# Minibinder variants against fructose-bisphosphate aldolase

The target is fructose-bisphosphate aldolase from Actinomycetes.

Target sequence: MRTIEETAAAILAPPKGMLVADEYAEALVPSTAELALRETALTDHISALLLTAETFAATLPLRRQLSESPDELPLVGVRMAPTGTGVRDRLVEAARDGASFVEWRAHLSPLDVPHGATHIEADKLASAAAATQAEGLLPVLTIAMPDLGSSSITVNQATTTNALLALRDQLQRTGVDARQLLIRLNMVVAGLSHPSPAAPDQVARQTLQLLEWALPSGTPGVLLLSGGQSLDQACANLGAVSALAAKQGVPWRVTFGFSRALVAAASGAPGDDDAAARKALVQSARRASESTTAARVPEKAGS

Starting binder sequence: SEMELLIQEMEQIFGQVVDLYKAVEGDNETVRKAEEDFKQLLEDFRKSGDEYEAFQKLLGLGEKHGMRKYMNN

Structure prediction before any mutation:
């Protein structure tokens, strides 16, 4: 029986991070959740597995069977929408069905929410977080930015800072305990079609500036999403962030919460070769895990 | 434009920082000095187009005027 703070600590435990088995991962490898649940070698690198609501329900029989050996499973969580009715009932059901955490995702960019509605969307996340904590579950609050397109790294830093500040303000107003949540958000990178991609040291510097300025006080850690980066790019940037965070002695843990980047190699496996897909997934998770111990990772890993 | 987008985002960040400062310390000479510095920052940015430098100066204003600490309520 973990407390909410113990759940956060378990997710953040070095060198581990989160595998996000969401709609993006499932588009590449439809069996992502089943592969992750059955491959016990993943637990060396993955502390938490995030499922869609549909997949959380569909995998319940398998998860009950596997819970007879709980040391061989990551913590399981489910993604929920912060809107709609019956939030408390859905949270009670998720807890009963073995969720340790619930992810609430919003798009808070000014490009996604017109007329200053960013605070309204952030309020929905803050209310969902409070409800999640009331049920003894850990809220993981994901701020997903839209397609970054051709935007410069500094424009993306600014938009992400404003989104996180809006969330921080609404968490404060709602009285949410920031020690009992995790934040998941983009690294600060240039848009994928921007002509001048940033080196990992610039990504690290600007990402940590955002976190120092905008992360809610007392929050134990941050899960960085891959955001359309390749695994090579995501790991190089994660490694640079991790190394700089260690050098600066920041009071929160930084790790990964990746989706597509972790499953891309498994998508190359023959369609009926589960062993090859599971091996590729483990290898990808190991690379991400090793990047979080970046004292030994080259600052500029080749692609 | 991308310049105007960055200006809008910086104005929102600066406004939040100043509003939190005012809530604790009041609308005083420090606020007026910070506002003047921000106005100059925007003028300089419109001339140079140097996004990184402009954003670093914005973050520096919070430190220079002792306003960053109020972001952490």
């Amino acid at each position: 029986m973990r407390t909410i703070e113990e759940t956060a600590a378990a997710i953040l435990a070095p060198p581990k991070g989160m595998l996000v088995a969401d709609e993006y991962a499932e588009a590449l490898v439809p069996s992502t959740a089943e592969l992750a649940l059955r491959e016990t070698a993943l637990t060396d690198h993955i502390s938490a597995l995030l499922l869609t609501a549909e997949t959380f329900a569909a995998t319940l029989p398998l998860r009950r069977q596997l819970s007879e050996s709980p040391d061989e499973l990551p913590l399981v969580g489910v993604r929920m929408a912060p809107t709609g009715t019956g939030v408390r009932d859905r949270l009670v059901e998720a807890a009963r069905d073995g969720a340790s955490f619930v992810e609430w995702r919003a798009h808070l960019s000014p490009l996604d929410v017109p007329h200053g509605a960013t605070h309204i969307e952030a309020d929905k996340l803050a209310s969902a977080a409070a409800a999640t904590q009331a049920e003894g579950l850990l809220p993981v609050l994901t701020i997903a930015m839209p397609d970054l397109g051709s935007s410069s790294i500094t424009v993306n830093q600014a938009t992400t800072t404003n989104a996180l500040l809006a969330l921080r303000d609404q968490l404060q107003r709602t009285g949410v305990d920031a020690r009992q949540l995790l934040i998941r958000l983009n690294m600060v990178v240039a848009g994928l079609s921007h002509p001048s991609p940033a080196a990992p040291d610039q990504v690290a510097r600007q990402t940590l500036q955002l976190l120092e300025w905008a992360l809610p006080s007392g929050t134990p850690g941050v899960l960085l999403l891959s955001g359309g980066q390749s695994l090579d790019q995501a790991c190089a940037n994660l490694g640079a962030v991790s190394a700089l965070a260690a050098k600066q002695g920041v009071p929160w843990r930084v790790t990964f919460g990746f989706s597509r980047a972790l499953v891309a190699a498994a998508s190359g496996a023959p369609g009926d070769d589960d062993a090859a897909a599971r091996k590729a997934l483990v290898q990808s998770a190991r690379r991400a895990s090793e990047s979080t111990t970046a004292a030994r990772v080259p600052e500029k890993a080749g692609s | 434009s991308e310049m105007e987008l960055l200006i809008q985002e910086m104005e929102q960040i600066f406004g939040q920082v100043v509003d939190l400062y005012k809530a604790v310390e009041g609308d005083n000479e420090t606020v007026r000095k910070a506002e003047e510095d921000f106005k100059q920052l925007l003028e300089d940015f419109r001339k140079s187009g140097d996004e990184y430098e402009a954003f670093q100066k914005l973050l520096g204003l919070g430190e220079k005027h002792g306003m960053r600490k109020y972001m952490n309520n």

All structures and binding effects described here are computed predictions, and none has been measured.

## Step 1: E2N and Q56N

Binder Glu2, in helix 1, hydrogen-bonds to the backbone of target Ser152 and rests on Val155. Binder Gln56, in helix 3, hydrogen-bonds to target Gln209. Changing both to asparagine is predicted to be severely damaging. No reliable bound arrangement emerges. The shorter side chains may fail to reach their partners, though the two effects cannot be separated. The starting design remains the running best.

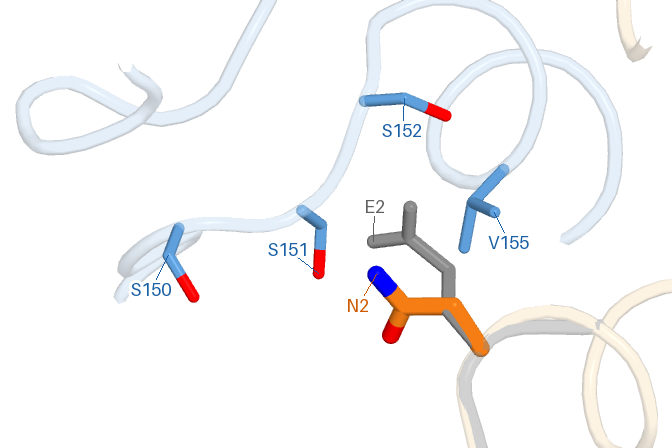
E2N overlaid on the earlier pose, with the old side chain gray, the new one orange, and target Ser150, Ser151, Ser152 and Val155 blue. Each close-up shows one of several predicted models, with close polar atoms joined by dashes; the text counts only contacts that most of the models share.

## Step 2: L59V and N72S

Binder Leu59, in helix 3, lies against target Gln209 and Trp213, while Asn72, in binder helix 4, hydrogen-bonds to target Arg168. Together the mutations are predicted to diminish binding, and neither is kept. Val59 retains leucine's partners and Ser72 moves against Trp213, which also gains contact with binder Ile13 and Leu58 but loses Val17. The missing Arg168 bond or the rearranged packing could be responsible.

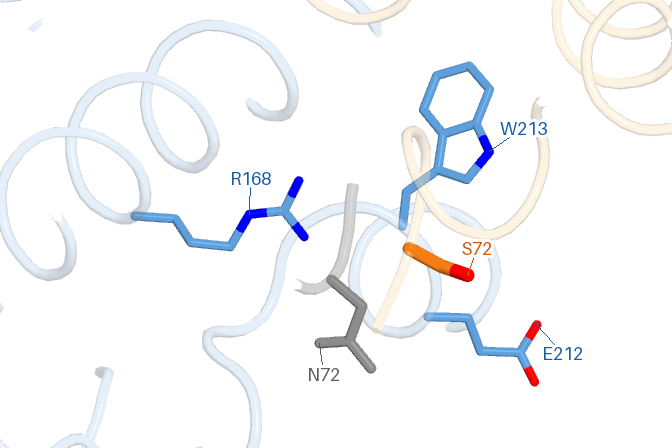
N72S with target Arg168, Glu212 and Trp213, the earlier binder overlaid on the variant's pose.

## Step 3: E9D and E51D

Both mutations shorten an acidic side chain by one carbon. Glu9, in binder helix 1, contacts target Ala158 and Thr159 and hydrogen-bonds to Asn162. Glu51, in binder helix 3, hydrogen-bonds to target Ser152 and touches Thr154. The modelled interface deteriorates sharply, so the running best stands. The variant has no dependable placement. Since charge is conserved, reduced reach or aspartate's lower helix propensity is a likely cause.

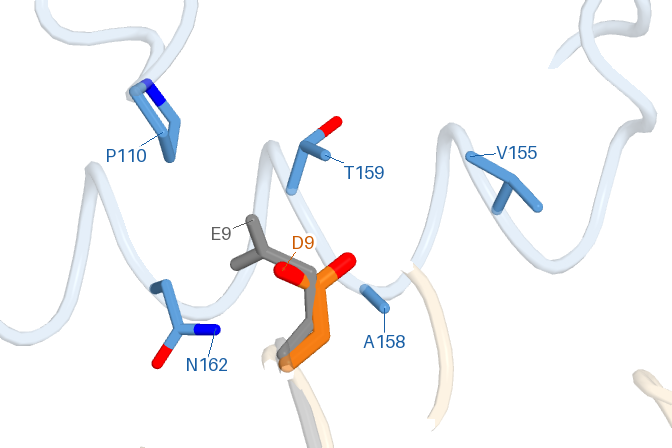
E9D overlaid on the earlier pose, near target Ala158, Thr159 and Asn162.

## Step 4: L20R

Leu20, in binder helix 1, has no lasting contact with the target. Arginine here is predicted to boost binding, and L20R enters the running best. Arg20 forms a salt bridge with target Asp169 and a hydrogen bond with Gln172. Its long, positively charged side chain appears to extend the interface to polar groups that leucine cannot engage.

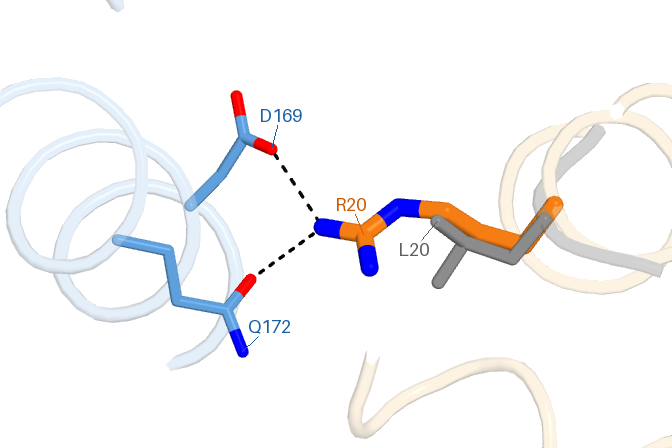
L20R with target Asp169 and Gln172.

## Step 5: F55T and N72D

Phe55, in binder helix 3, covers target Thr154, Gln157 and Ala158, and binder Asn72 hydrogen-bonds to target Arg168. This pair is predicted to be highly damaging and is dropped. The binder adopts a different pose, with Thr55 touching only target Thr154 and Asp72 lying against target Leu111. Losing the broad aromatic surface may remove an anchor, but the added negative charge could also contribute.

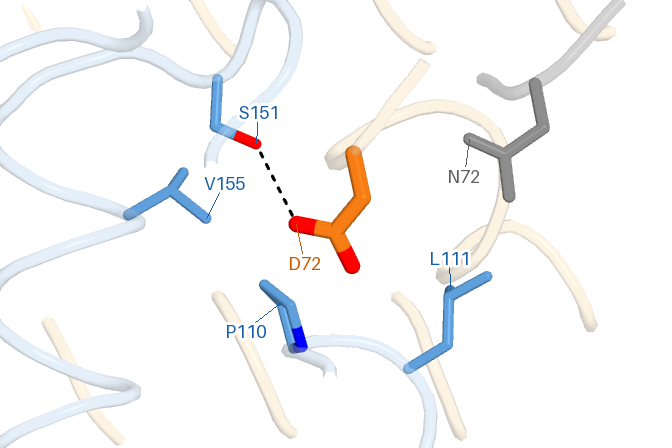
N72D with target Pro110, Leu111, Ser151 and Val155, the earlier binder overlaid on the variant's pose.

## Step 6: L6A

Leu6, in binder helix 1, sits against target Thr154 and Val155. Trimming it to alanine is predicted to diminish binding greatly, so leucine stays. The variant cannot be placed on the target with any certainty. A methyl group is probably too small to cover this patch, suggesting that nonpolar bulk helps seat the beginning of the helix.

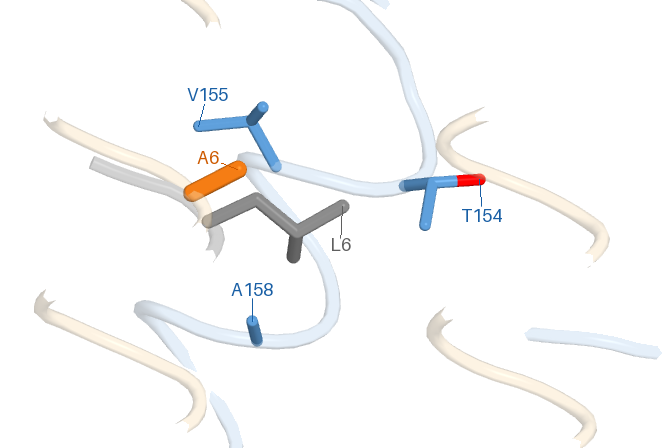
L6A with target Thr154, Val155 and Ala158.

## Step 7: Y52F

In the running best, Tyr52 of binder helix 3 leans on target Gln206. Removing its hydroxyl is predicted to be tolerated, with no clear gain, and the mutation is not carried forward. Phe52 touches the same glutamine, so the ring seems sufficient for this contact.

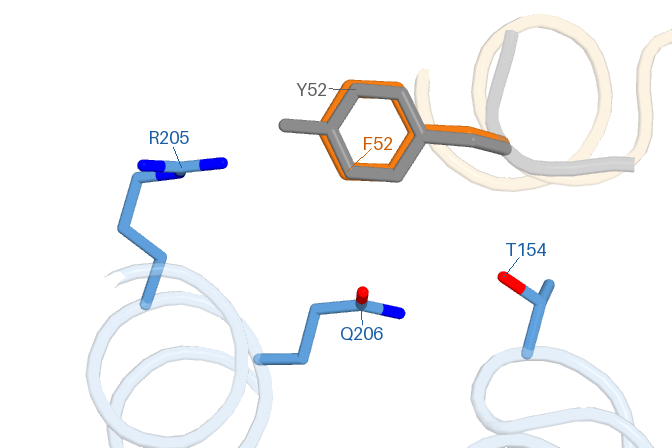
Y52F with target Thr154, Arg205 and Gln206.

## Step 8: G62F

Gly62, in binder helix 3, makes no persistent target contact. With phenylalanine in its place the modelled interface improves, and G62F joins the running best. The new ring meets target Trp213, while binder Val17 loses that contact. Binder Ile13 gains contact with target Ala158, and both its backbone and binder Gln16 hydrogen-bond to target Asn162. Binder Asn72 gives up its bond to target Arg168. Aromatic packing may explain the benefit, as may a steadier helix once the flexible glycine is gone.

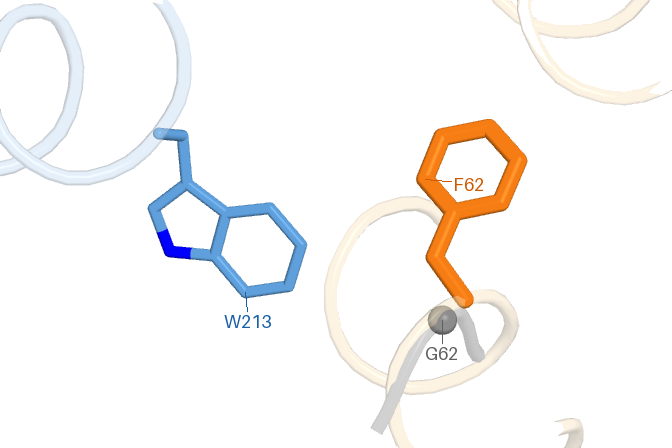
G62F with target Trp213.

## Step 9: N72D

Binder Asn72 now hydrogen-bonds to the backbone of target Glu212 and rests against Trp213. Aspartate, introduced alone this time, is predicted to be very damaging and is not kept. Asp72 only grazes target Arg168, Glu212, Trp213 and Ser217, and binder helix 1 loses hydrogen bonds to target His115 and Asn162. Aspartate matches asparagine in size but cannot donate a hydrogen bond to a backbone carbonyl, and Glu212 may also repel it.

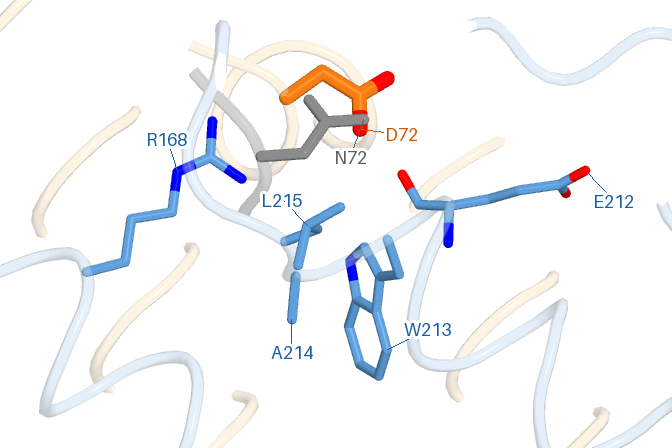
N72D with target Arg168, Glu212, Trp213, Ala214 and Leu215.

## Step 10: R68Y

Arg68, in binder helix 4, lies along target Trp213. When it becomes tyrosine, the modelled interface deteriorates badly, leaving the running best unchanged. No trustworthy pose is available to show why. One possibility is that flexible, cationic arginine fits against the indole ring in a way that rigid, neutral tyrosine cannot.

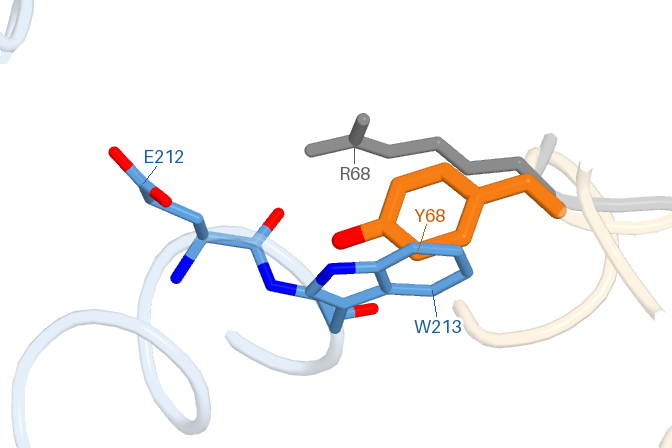
R68Y overlaid on the earlier pose, with target Glu212 and Trp213.

## Step 11: L6F and M71D

Binder Leu6 contacts target Thr154 and Val155. Met71, in binder helix 4, nestles against target Leu165 and Trp213, and its backbone hydrogen-bonds to Arg168. The combination is predicted to diminish binding steeply and is set aside. The pose shifts, with Phe6 keeping leucine's partners and Asp71 disengaging. Binder Asn72 and Asn73 lose their bonds to target Glu212 and Gln172, respectively. Placing a carboxylate against a nonpolar patch is a plausible cause, although a cost from L6F cannot be excluded.

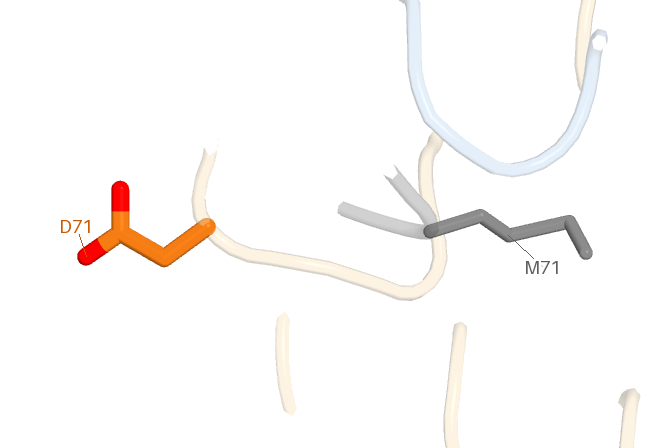
M71D, with the earlier binder overlaid on the variant's pose and no target residue drawn.

## Step 12: L59I

Binder Leu59 touches target Gln209 and Trp213. Exchanging it for its isomer is predicted to be strongly damaging, and leucine is retained. The binder shifts, leaving Ile59 without a stable target contact. Binder Glu2 also parts from target Ser152, and binder Met71 from target Leu165. Branching next to the backbone may fit poorly here, which would agree with the loss in step 2, where similarly branched valine is one of the mutations.

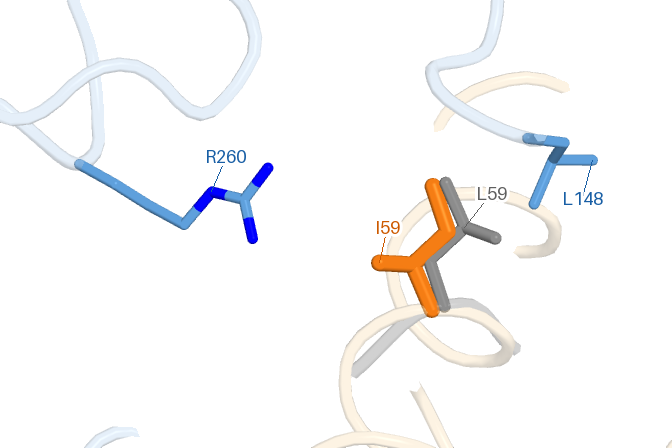
L59I with target Leu148 and Arg260, the earlier binder overlaid on the variant's pose.

## Step 13: E2D

Binder Glu2 touches target Ser151 and hydrogen-bonds to the backbone of Ser152. Aspartate leaves predicted binding essentially unchanged, and the running best keeps glutamate. Asp2 rests on target Val155 instead, and binder Glu9 loses its bond to target His115. The bond from position 2 therefore looks dispensable. This casts some suspicion on Q56N in step 1, though asparagine and aspartate need not behave alike at position 2.

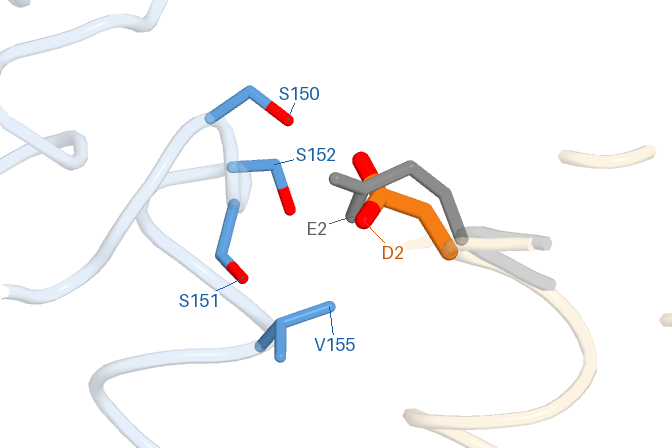
E2D with target Ser150, Ser151, Ser152 and Val155.

## Step 14: E51S and N72V

Binder Glu51 hydrogen-bonds to target Ser152 and touches Thr154, while binder Asn72 bonds to the backbone of target Glu212 and touches Trp213. With both replaced, the modelled interface deteriorates greatly, and neither mutation is kept. Ser51 and Val72 preserve the packing partners, and the Val72 backbone bonds to target Arg168, but both original hydrogen bonds disappear. Serine is probably too short and valine has no polar side-chain group. Either loss could matter.

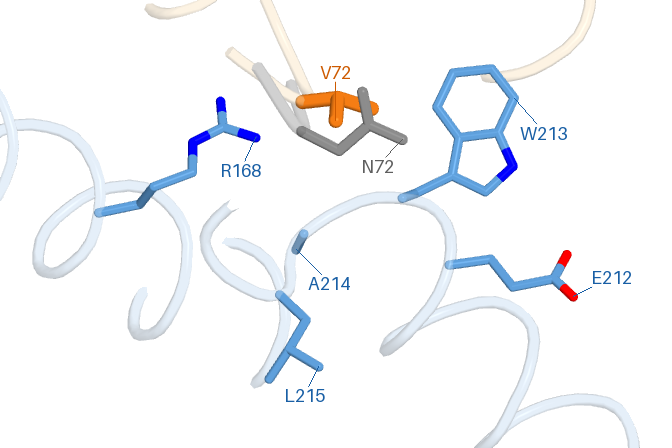
N72V with target Arg168, Glu212, Trp213, Ala214 and Leu215.

## Step 15: Q16Y and F55S

Gln16, in binder helix 1, hydrogen-bonds to target Asn162, and binder Phe55 covers target Thr154, Gln157 and Ala158. The two mutations are predicted to diminish binding, so the running best holds. Tyr16 lies against target Leu165 and Asp169 and bonds to Arg168, whereas Ser55 merely brushes Thr154 and Gln157. Losses elsewhere include the contact of binder Arg68 with target Trp213. Removing the Phe55 ring may outweigh anything tyrosine adds, but the effect of Q16Y alone is unknown.

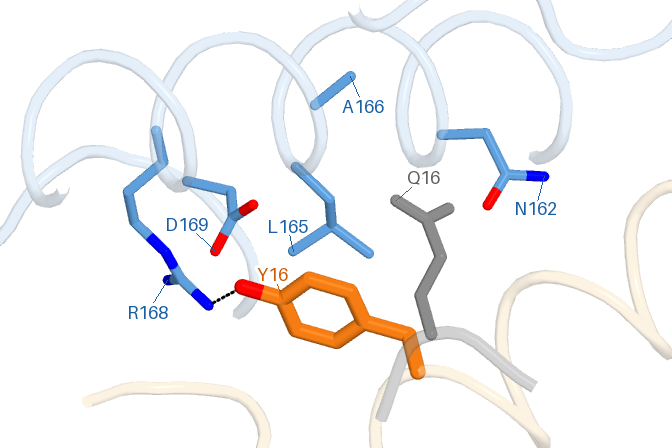
Q16Y with target Asn162, Leu165, Ala166, Arg168 and Asp169.

## Step 16: E9I and Y52H

Binder Glu9 hydrogen-bonds to target His115 and Asn162 and lies over Ala158 and Thr159. Binder Tyr52 contacts target Gln206. This pair is predicted to be advantageous, and both mutations pass into the running best. Ile9 fits against target Val113, Ala158 and Thr159, while His52 has only glancing contact with target Thr154 and Gln206. Binder Leu5 reaches target Pro110, and binder Gln12 and Gln16 gain hydrogen bonds to target Asn162 and the Ala166 backbone, respectively. Binder Phe62 loses contact with target Trp213, and binder Ile13 loses its backbone bond to Asn162. A hydrophobic residue may better suit the methyl-rich surroundings of position 9, although neither mutation is tested alone.

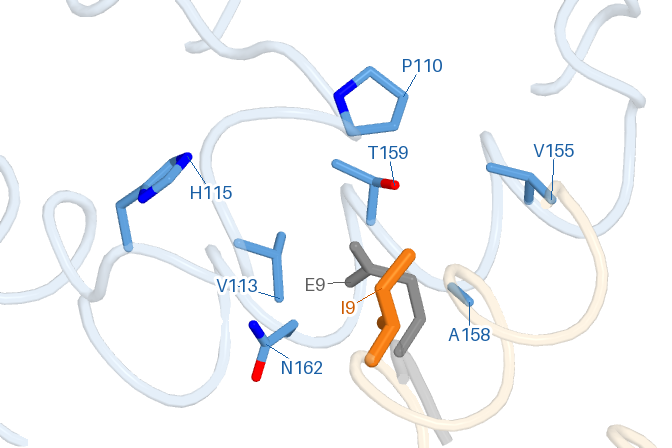
E9I with target Val113, His115, Ala158, Thr159 and Asn162.

## Step 17: M71Y

Binder Met71 sits against target Leu165 and Trp213. Tyrosine is predicted to be tolerated but brings no clear advantage, so methionine stays. Tyr71 keeps both partners and adds packing and a backbone hydrogen bond with target Arg168. Binder Phe62 regains Trp213, but binder Ile13 loses Leu165, and binder Arg20 trades some contacts with target Leu165 and Asp169 for a bond to Gln172. These gains and losses may roughly cancel.

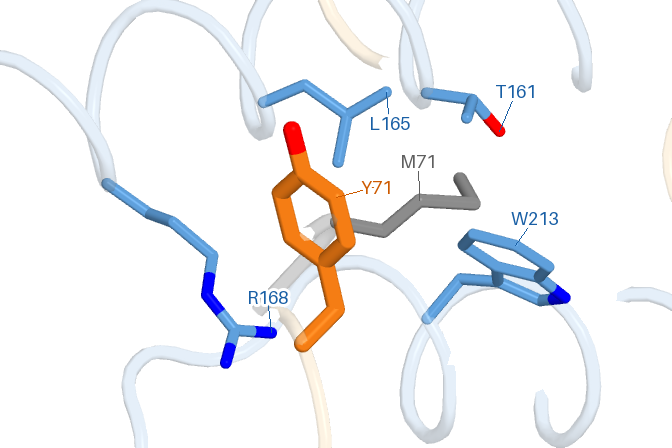
M71Y with target Thr161, Leu165, Arg168 and Trp213.

## The design with E9I, L20R, Y52H and G62F

The overall best design comes from step 16. It is predicted to bind far better than the start, and its interface is modelled with confidence.

Final binder sequence: SEMELLIQIMEQIFGQVVDRYKAVEGDNETVRKAEEDFKQLLEDFRKSGDEHEAFQKLLGLFEKHGMRKYMNN

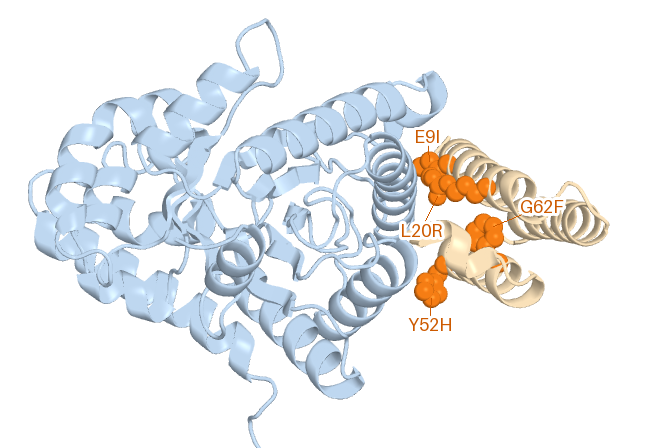
The whole final complex, with the target pale blue, the binder pale orange and the side chains changed by E9I, L20R, Y52H and G62F as orange spheres.

## What this target wants from a binder

The predictions favor nonpolar coverage of the target helix from Thr154 to Leu165, supplied by binder Leu5, Leu6, Ile9, Ile13 and Phe55. Position 6 appears to need more bulk than alanine. A hydrophobic residue at 9 and a large ring at 55 also look preferable, though that evidence comes from paired mutations.

Around target Trp213, the models favor leucine at binder position 59, arginine at 68, a large uncharged residue such as methionine or tyrosine at 71, and asparagine at 72 to bond with the target's Glu212 backbone. Phenylalanine is preferred to glycine at 62, although its Trp213 contact is absent from the final model.

Polar partners complete the predicted interface. A long cation at binder position 20 pairs with target Asp169, despite the like charge of nearby Arg168. Binder Gln12 and Gln16 bond to target Asn162, binder Glu51 to target Ser152, and binder Gln56 to target Gln209. Binder positions 2 and 52 appear more permissive, accepting aspartate and phenylalanine, respectively.

The predictions argue most directly against alanine at 6, isoleucine at 59, tyrosine at 68 and aspartate at 72. Paired mutations also caution against aspartate at 9 or 71, small residues at 55, and shorter side chains at 51 and 56.